The binder covered a surface of helices and adjoining loops on the target, a Streptococcus ABC transporter (possibly a single domain of it), where aromatic and aliphatic side chains lay among charged ones. The starting design, an 88-residue minibinder, met this surface mainly through the first of its two helices. All structures and binding changes reported here were predicted by a computational model, not observed.

Target sequence: MKADILKAIDELLTLIKDYQISDVQTQINELHYLKNQILNDIQLTDRNKLSIYQSLFPPRGGLSDINYWHNDFELRKRVNEKISTLTTTIANFLLDKV

Starting design: MSEELEELKMELKFYIRKFKQNFKSRMFRLEFLFKKIESGELSEEELEEYLEELEDYGEELKKMLKEIIELLKEIYKEEIKRKKKKKR

Structure prediction before any mutation:
């Protein structure tokens, strides 16, 4: 549970760096903020979780807009499937009960 | 052909994920607006801003749904082509 969300955050941050995903600096900052809150056992209220969620998944841009491009279809598929899995894990952690 | 179909399916999965991830945030904003109206804490100017935001939200969801519908149509066409090739 706690280890699963921390692993997902770390893997997503690594993926963003390794594949040079652009236009997500705000989300990178928010992911670090979320990670620190969890590592320090800070209890997040539903309002705090929603605020973080809206920063990570805004109407335009953010994590939901990440769509990695590469000429190698198998690489592109693998990377985008990982993005989908990781962002879904983080999204469910934040708004699971809503 | 097979690669083309897989491209369409991957694009469809992307739009479905984007739609799902954005939809939850918007439902919360709608519920929040309703609570503000009930409480009487809302000025006419604030109401207009929320209503404009809701219209923008509706347009974004409509755009995503249109993309999903078009991808489903293309996937259906490609599945029909694939089945014809297997019969030969």
């Amino acid at each position: 549970m706690k280890a699963d969300i921390l692993k997902a955050i770390d893997e997503l941050l690594t993926l963003i760096k390794d594949y040079q995903i652009s236009d997500v600096q705000t989300q990178i900052n928010e992911l670090h903020y979320l990670k620190n809150q969890i590592l320090n056992d800070i209890q997040l209220t539903d309002r705090n979780k929603l605020s973080i969620y809206q920063s990570l998944f805004p109407p335009r841009g953010g994590l939901s807009d990440i769509n990695y491009w590469h000429n190698d279809f198998e690489l592109r598929k693998r990377v985008n499937e990982k993005i989908s899995t990781l962002t879904t894990t983080i999204a469910n952690f934040l708004l699971d009960k809503v | 052909m097979s690669e083309e179909l897989e491209e369409l399916k991957m694009e469809l999965k992307f739009y479905i994920r984007k739609f799902k991830q954005n939809f939850k945030s918007r439902m919360f904003r709608l519920e929040f607006l309703f609570k503000k109206i009930e409480s009487g804490e809302l000025s006419e100017e604030e109401l207009e801003e929320y209503l404009e935001e809701l219209e923008d939200y509706g347009e974004e969801l409509k755009k995503m749904l249109k993309e999903i519908i078009e991808l489903l149509k293309e996937i259906y066409k490609e599945e029909i082509k694939r089945k014809k090739k297997k019969k030969r």

Each variant was made from, and compared with, the best design so far, termed the current lead. All mutations were in the binder.

## Variant 1

For the E6K, E7R and E60S variant, the predicted strength of binding shrank sharply. The model could not place it reliably on the target. In the starting design, E6, E7 and E60 had formed salt bridges with target K77, R76 and R60, respectively. Removing three acidic partners and putting positive charge opposite two of these basic residues probably caused the loss, although no single mutation could be blamed.

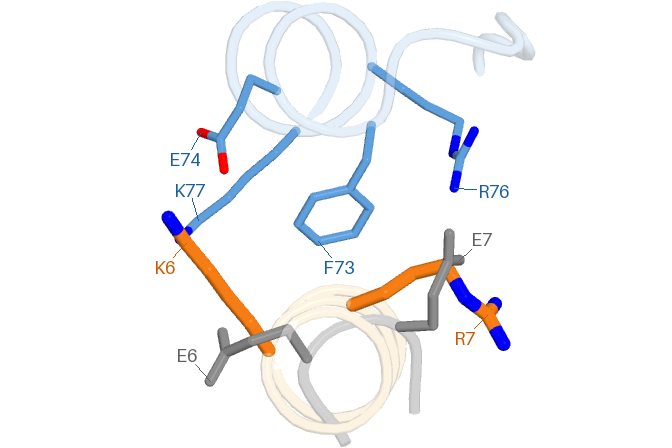
E6K and E7R overlaid on the earlier pose near target F73, R76 and K77, with old side chains gray, new ones orange and target residues blue. Throughout, dashed lines are the polar contacts of just the one model drawn; the discussion ignores those that don't recur across predictions.

## Variant 2

The binder bearing E6K and F32L was predicted to stick to the target better than the current lead. K6 gave up the salt bridge to target K77 but still rested against F73, so that bridge appeared dispensable. Further along helix 1, F32 had only grazed target R47, whereas L32 packed against target L50, a plausible nonpolar match. Binder K24 also gained a hydrogen bond to target N92. Both mutations were carried forward.

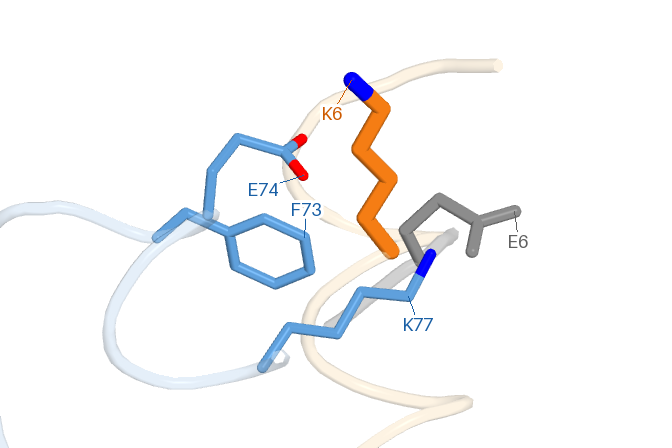
E6K beside target F73, E74 and K77.

## Variant 3

M10P, N22D and F28Y together rendered the binder far less potent at binding in the model. No reliable complex emerged. M10 had lain against target F73, R76 and K77, F28 against D46, L50 and L95, and N22 had made only glancing contact. Proline lacks a backbone amide hydrogen and may have disrupted helix 1, while the tyrosine hydroxyl may have suited the leucines poorly. These effects were not separated.

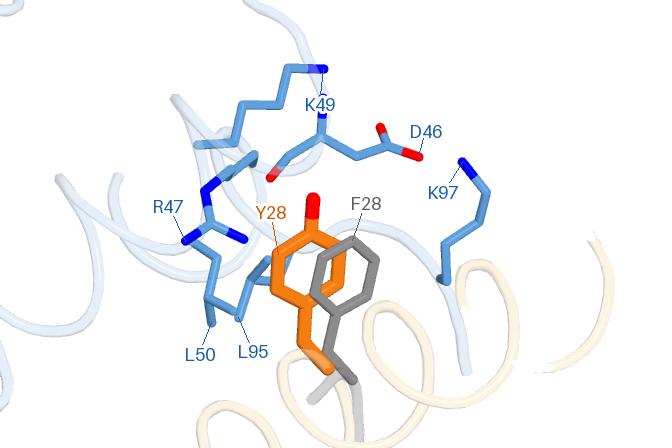
F28Y overlaid on the earlier pose near target D46, L50 and L95.

## Variant 4

Given R17Q and E53Q, the model expected greatly diminished binding. It again gave no dependable pose. R17, in helix 1, had hydrogen-bonded to the backbone of target L63 and I66 and packed against S84, whereas E53, in helix 2, had no stable contact. The shorter, neutral glutamine at 17 was therefore the likelier cause.

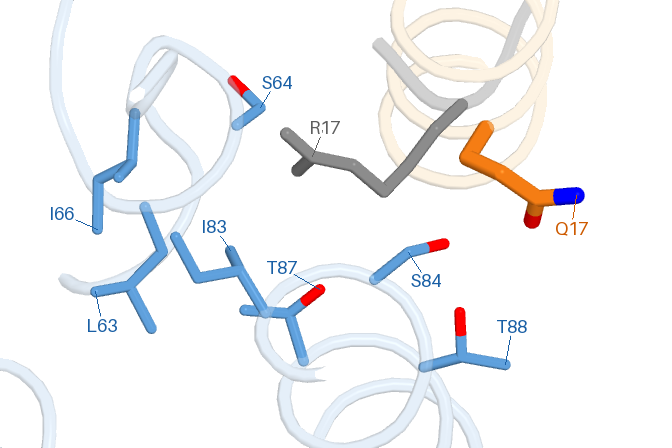
R17Q overlaid on the earlier pose near target L63, I66 and S84.

## Variant 5

For the Q21F and E70K variant, the computed strength of binding fell. F21, in helix 1, kept the backbone hydrogen bond to target Y53 and extended its packing from F57 and S64 to T87, T88 and A91. However, its ring could not replace the glutamine's hydrogen bond to target T87, and the added packing apparently did not compensate. Binder position 70 stayed clear of the target.

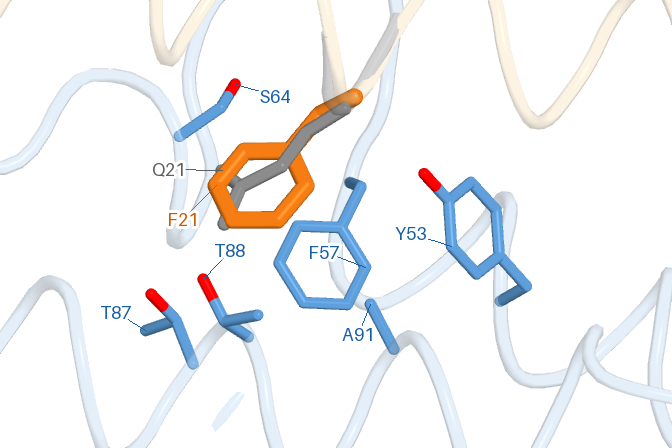
Q21F among target Y53, F57, S64 and T87.

## Variant 6

The binder bearing E4K, K24D and R29L was expected to hold the target more tightly than the current lead. Position 4 made no steady contact. D24 lost the lysine's contacts with target Y53, A91 and N92, retaining only L95. L29 lost a hydrogen bond to target Q54 but stayed against L50, which may favor a nonpolar neighbor. Binder D56 gained a salt bridge to target R60, and the lower positive charge at 24 and 29 may also have helped. All three mutations were retained.

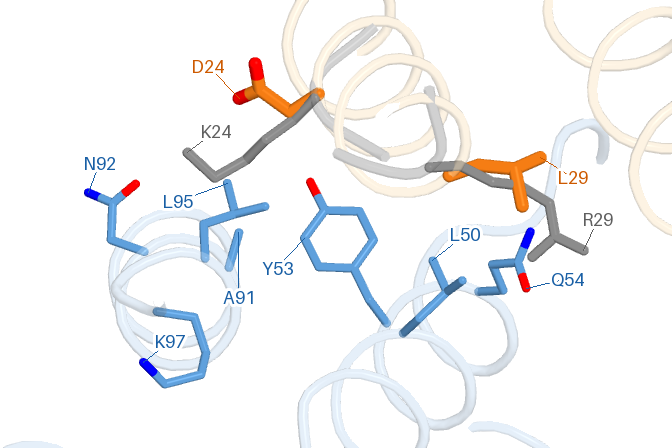
K24D and R29L near target L50, Q54, N92 and L95.

## Variant 7

K36E with E53Q made the binder more potent at binding, according to the model. K36, in helix 1, had sat close to the like-charged target R47, and E36 turned this into a salt bridge. Binder position 53, which by now hydrogen-bonded to target Q54, did so with either side chain. Replacing repulsion with attraction was the probable source of the gain, and both mutations joined the lead.

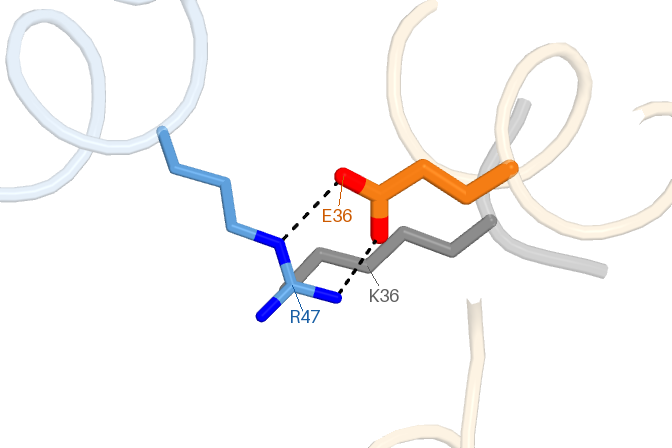
K36E beside target R47.

## Variant 8

Given E78Q alone, the model expected improved binding. Neither side chain at this helix 2 position contacted the target steadily. Elsewhere, binder D24 shifted from target L95 to K97 and binder R26 gained a hydrogen bond to target Q54, while two other packing contacts lapsed. The contacts offered no direct explanation, but the mutation was carried forward.

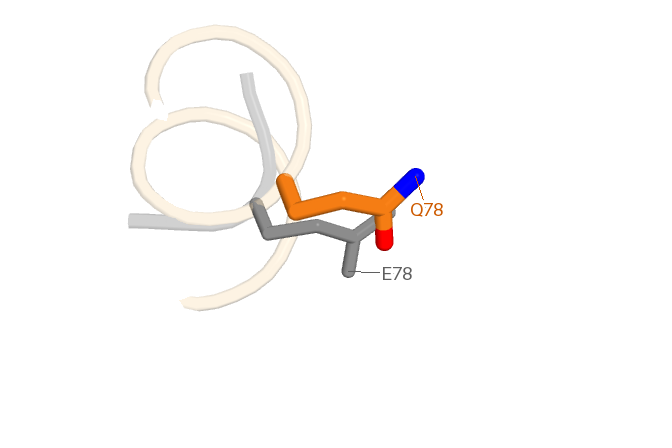
E78Q, with no target residue near enough to be drawn.

## Variant 9

For the Q21F variant, the modelled strength of binding declined. The ring again packed more widely, reaching target T88 and A91, at the cost of the hydrogen bond to T87. With no accompanying mutation, the loss belonged to Q21F, suggesting that this site valued a polar partner over extra bulk.

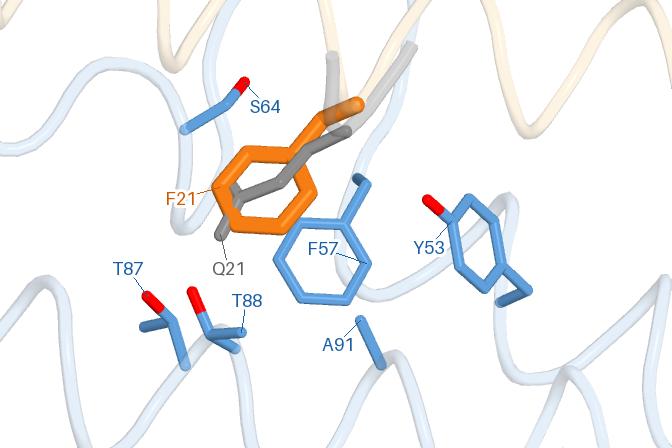
Q21F beside target F57, T87, T88 and A91.

## Variant 10

The binder bearing F14T, D24H and S25W was predicted to stick far worse than the current lead. All three lay in helix 1. The small T14 lost the phenylalanine's packing against target D65 and N67, and H24 traded a salt bridge with target K97 for contact with L95. W25 added target L50 to its contact with Y53, but binder R17 lost its bond to the target I66 backbone while gaining others. Lost packing, lost charge pairing or crowding could each have contributed.

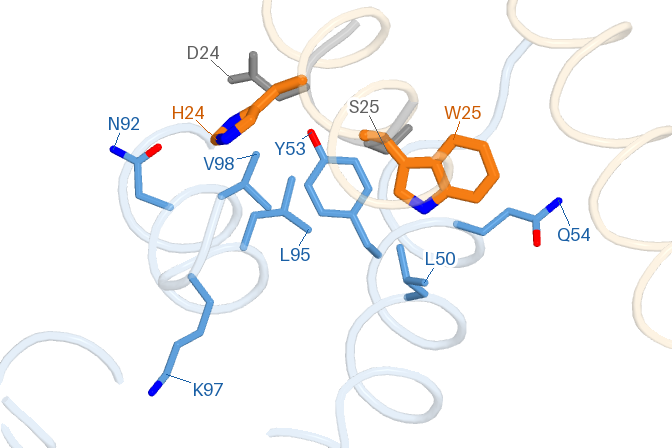
S25W and D24H near target L50, Y53, L95 and K97.

## Variant 11

K35R and E36D left the binder much less potent at binding in the prediction. Both helix 1 positions kept their charges and their salt bridges, to target D46 and R47 respectively. Binder D24 lost its bridge to target K97, but binder E31 formed one instead. Altered side-chain reach may have mattered, yet the contacts did not account for so large a drop.

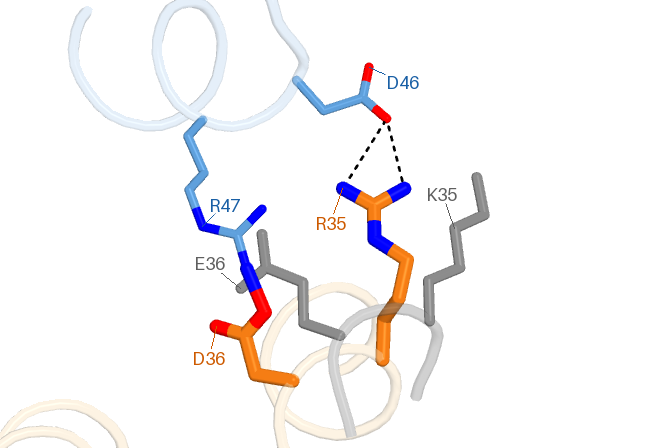
K35R and E36D opposite target D46 and R47.

## Variant 12

Given L29K, L42F and E46D, the model expected diminished binding. K29 still touched target L50 but brought a positive charge near target R47, a plausible penalty. In the binder's loop, F42 lost the leucine's slight contact with that arginine, while binder D46 preserved the salt bridge to it. The bridge from binder D24 to target K97 also disappeared.

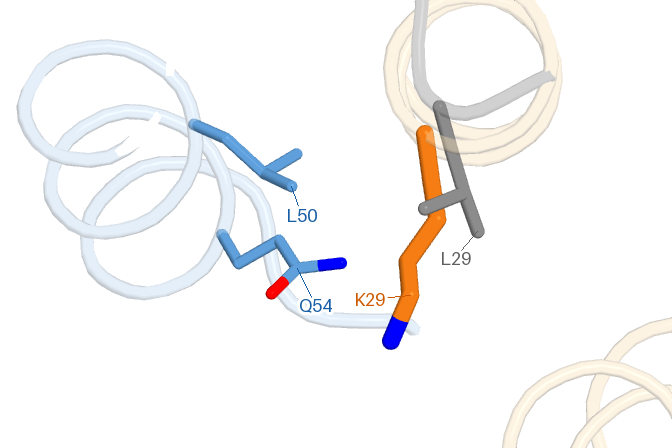
L29K near target L50 and Q54.

## Variant 13

For the R17Q variant, the predicted strength of binding dropped steeply. Q17 hydrogen-bonded to target S84 and T87 but no longer to the I66 backbone, and binder Q21 lost its own bond to T87. This isolated mutation suggested that arginine's long reach to the target loop supplied an anchor that the new bonds could not replace.

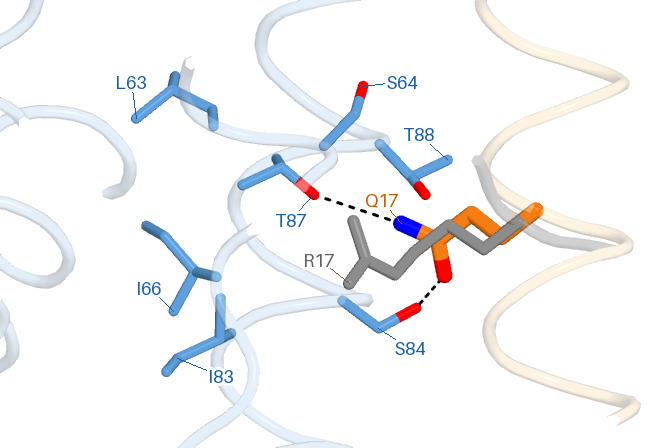
R17Q among target I66, S84 and T87.

## Variant 14

The binder bearing E3L and R17Q was modelled as sticking much more weakly than the current lead. Near the start of helix 1, L3 packed against target F73, where E3 had made no stable contact. Q17 again missed the target I66 backbone, and the extra nonpolar contact evidently did not make up for the loss of arginine.

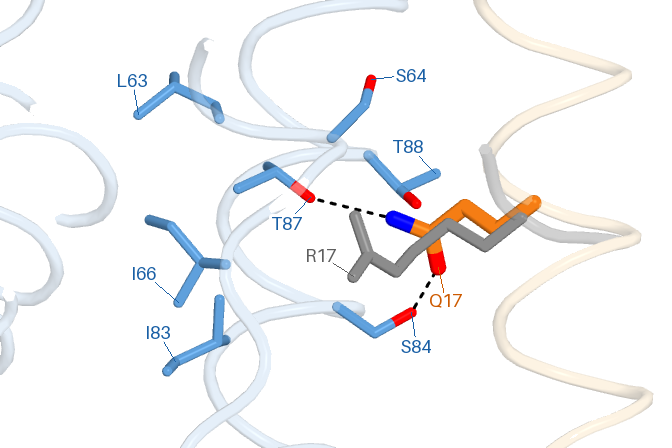
R17Q near target S64, I66 and S84.

## Variant 15

R17Q with K84A rendered the binder far less potent in the computed binding. Binder position 84, in helix 2, was away from the interface before and after. Q17 once more exchanged the target I66 backbone for S84 and T87. Binder Q21 kept its bond to T87 this time, which pointed to the missing arginine itself as the shared cause.

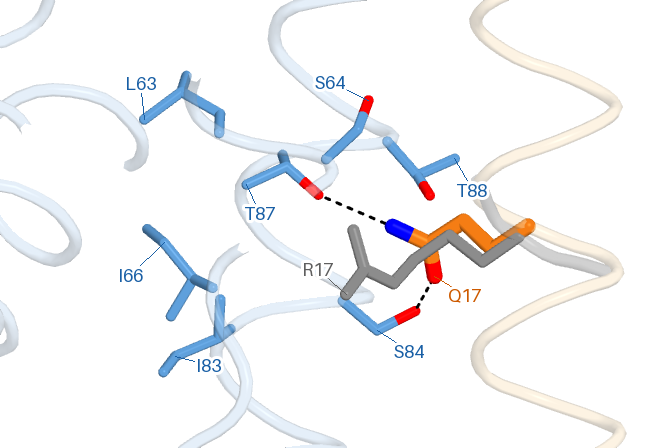
R17Q beside target I66, I83, S84 and T87.

## Variant 16

Given Q21F and R88N, the model expected severely diminished binding. F21 repeated its exchange of the hydrogen bond to target T87 for broader packing. Neither residue at 88, the binder's C-terminus, contacted the target steadily, so the contacts did not explain why the loss exceeded that for Q21F alone.

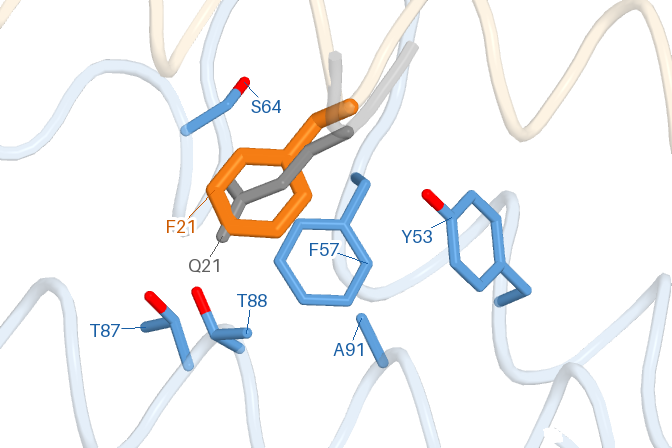
Q21F near target Y53, S64, T87 and A91.

## Variant 17

For the D56E variant, the predicted strength of binding stayed about the same. The longer acid in helix 2 kept the salt bridge to target R60 and added packing against P59. Either length appeared to serve, and the current lead was retained.

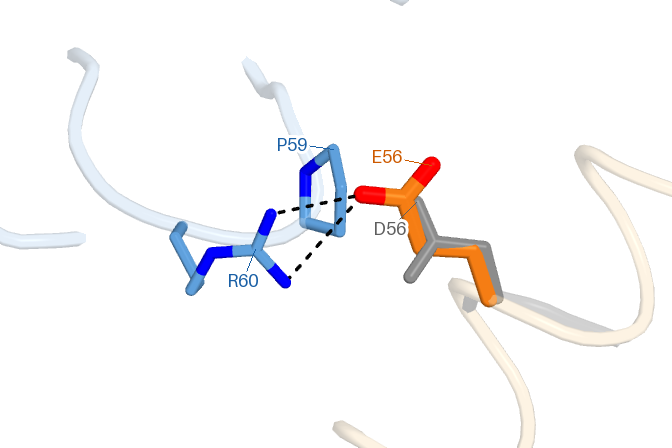
D56E beside target P59 and R60.

## Final design and interface requirements

The best design overall was variant 8, carrying E4K, E6K, K24D, R29L, F32L, K36E, E53Q and E78Q. It had a confidently modelled interface and was predicted to bind far better than the starting design.

Final design: MSEKLKELKMELKFYIRKFKQNFDSRMFLLELLFKEIESGELSEEELEEYLEQLEDYGEELKKMLKEIIELLKEIYKQEIKRKKKKKR

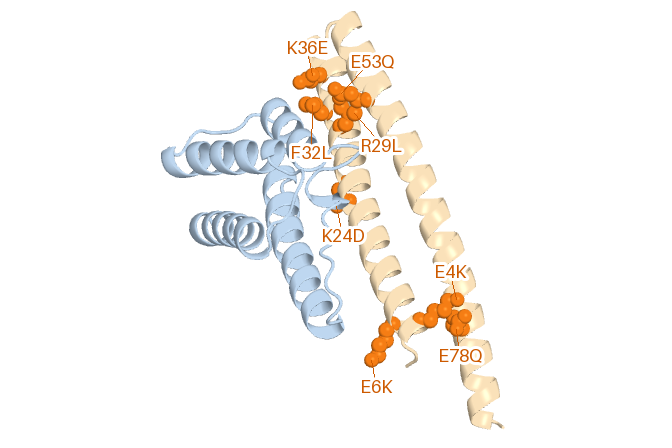
The final complex, with the target pale blue, the binder pale orange and side chains differing from the start as orange spheres.

The predictions most clearly favored two polar residues in binder helix 1: arginine at 17, reaching the target I66 backbone, and glutamine at 21, bonding to target T87. Around these, the favored design placed nonpolar side chains, with M10 on target F73, F14 on D65 and N67, and F28 and L29 on L50, though these positions were only changed in combination.

The predictions also favored acids opposite the target's basic residues: binder E7 at R76, D24 at K97, E36 and E46 at R47, and D56 or E56, together with E60, at R60. Binder K18 and K35 supplied the reverse pairing with target D65 and D46. Position 6 was an exception, tolerating lysine near target K77.

The changes most clearly disfavored were glutamine at 17 and phenylalanine at 21, despite the new contacts each made. Combined mutations further argued against positive charge at binder positions 29 and 36 near target R47, proline within helix 1, and assuming that charge-preserving swaps at 35 and 36 would be harmless.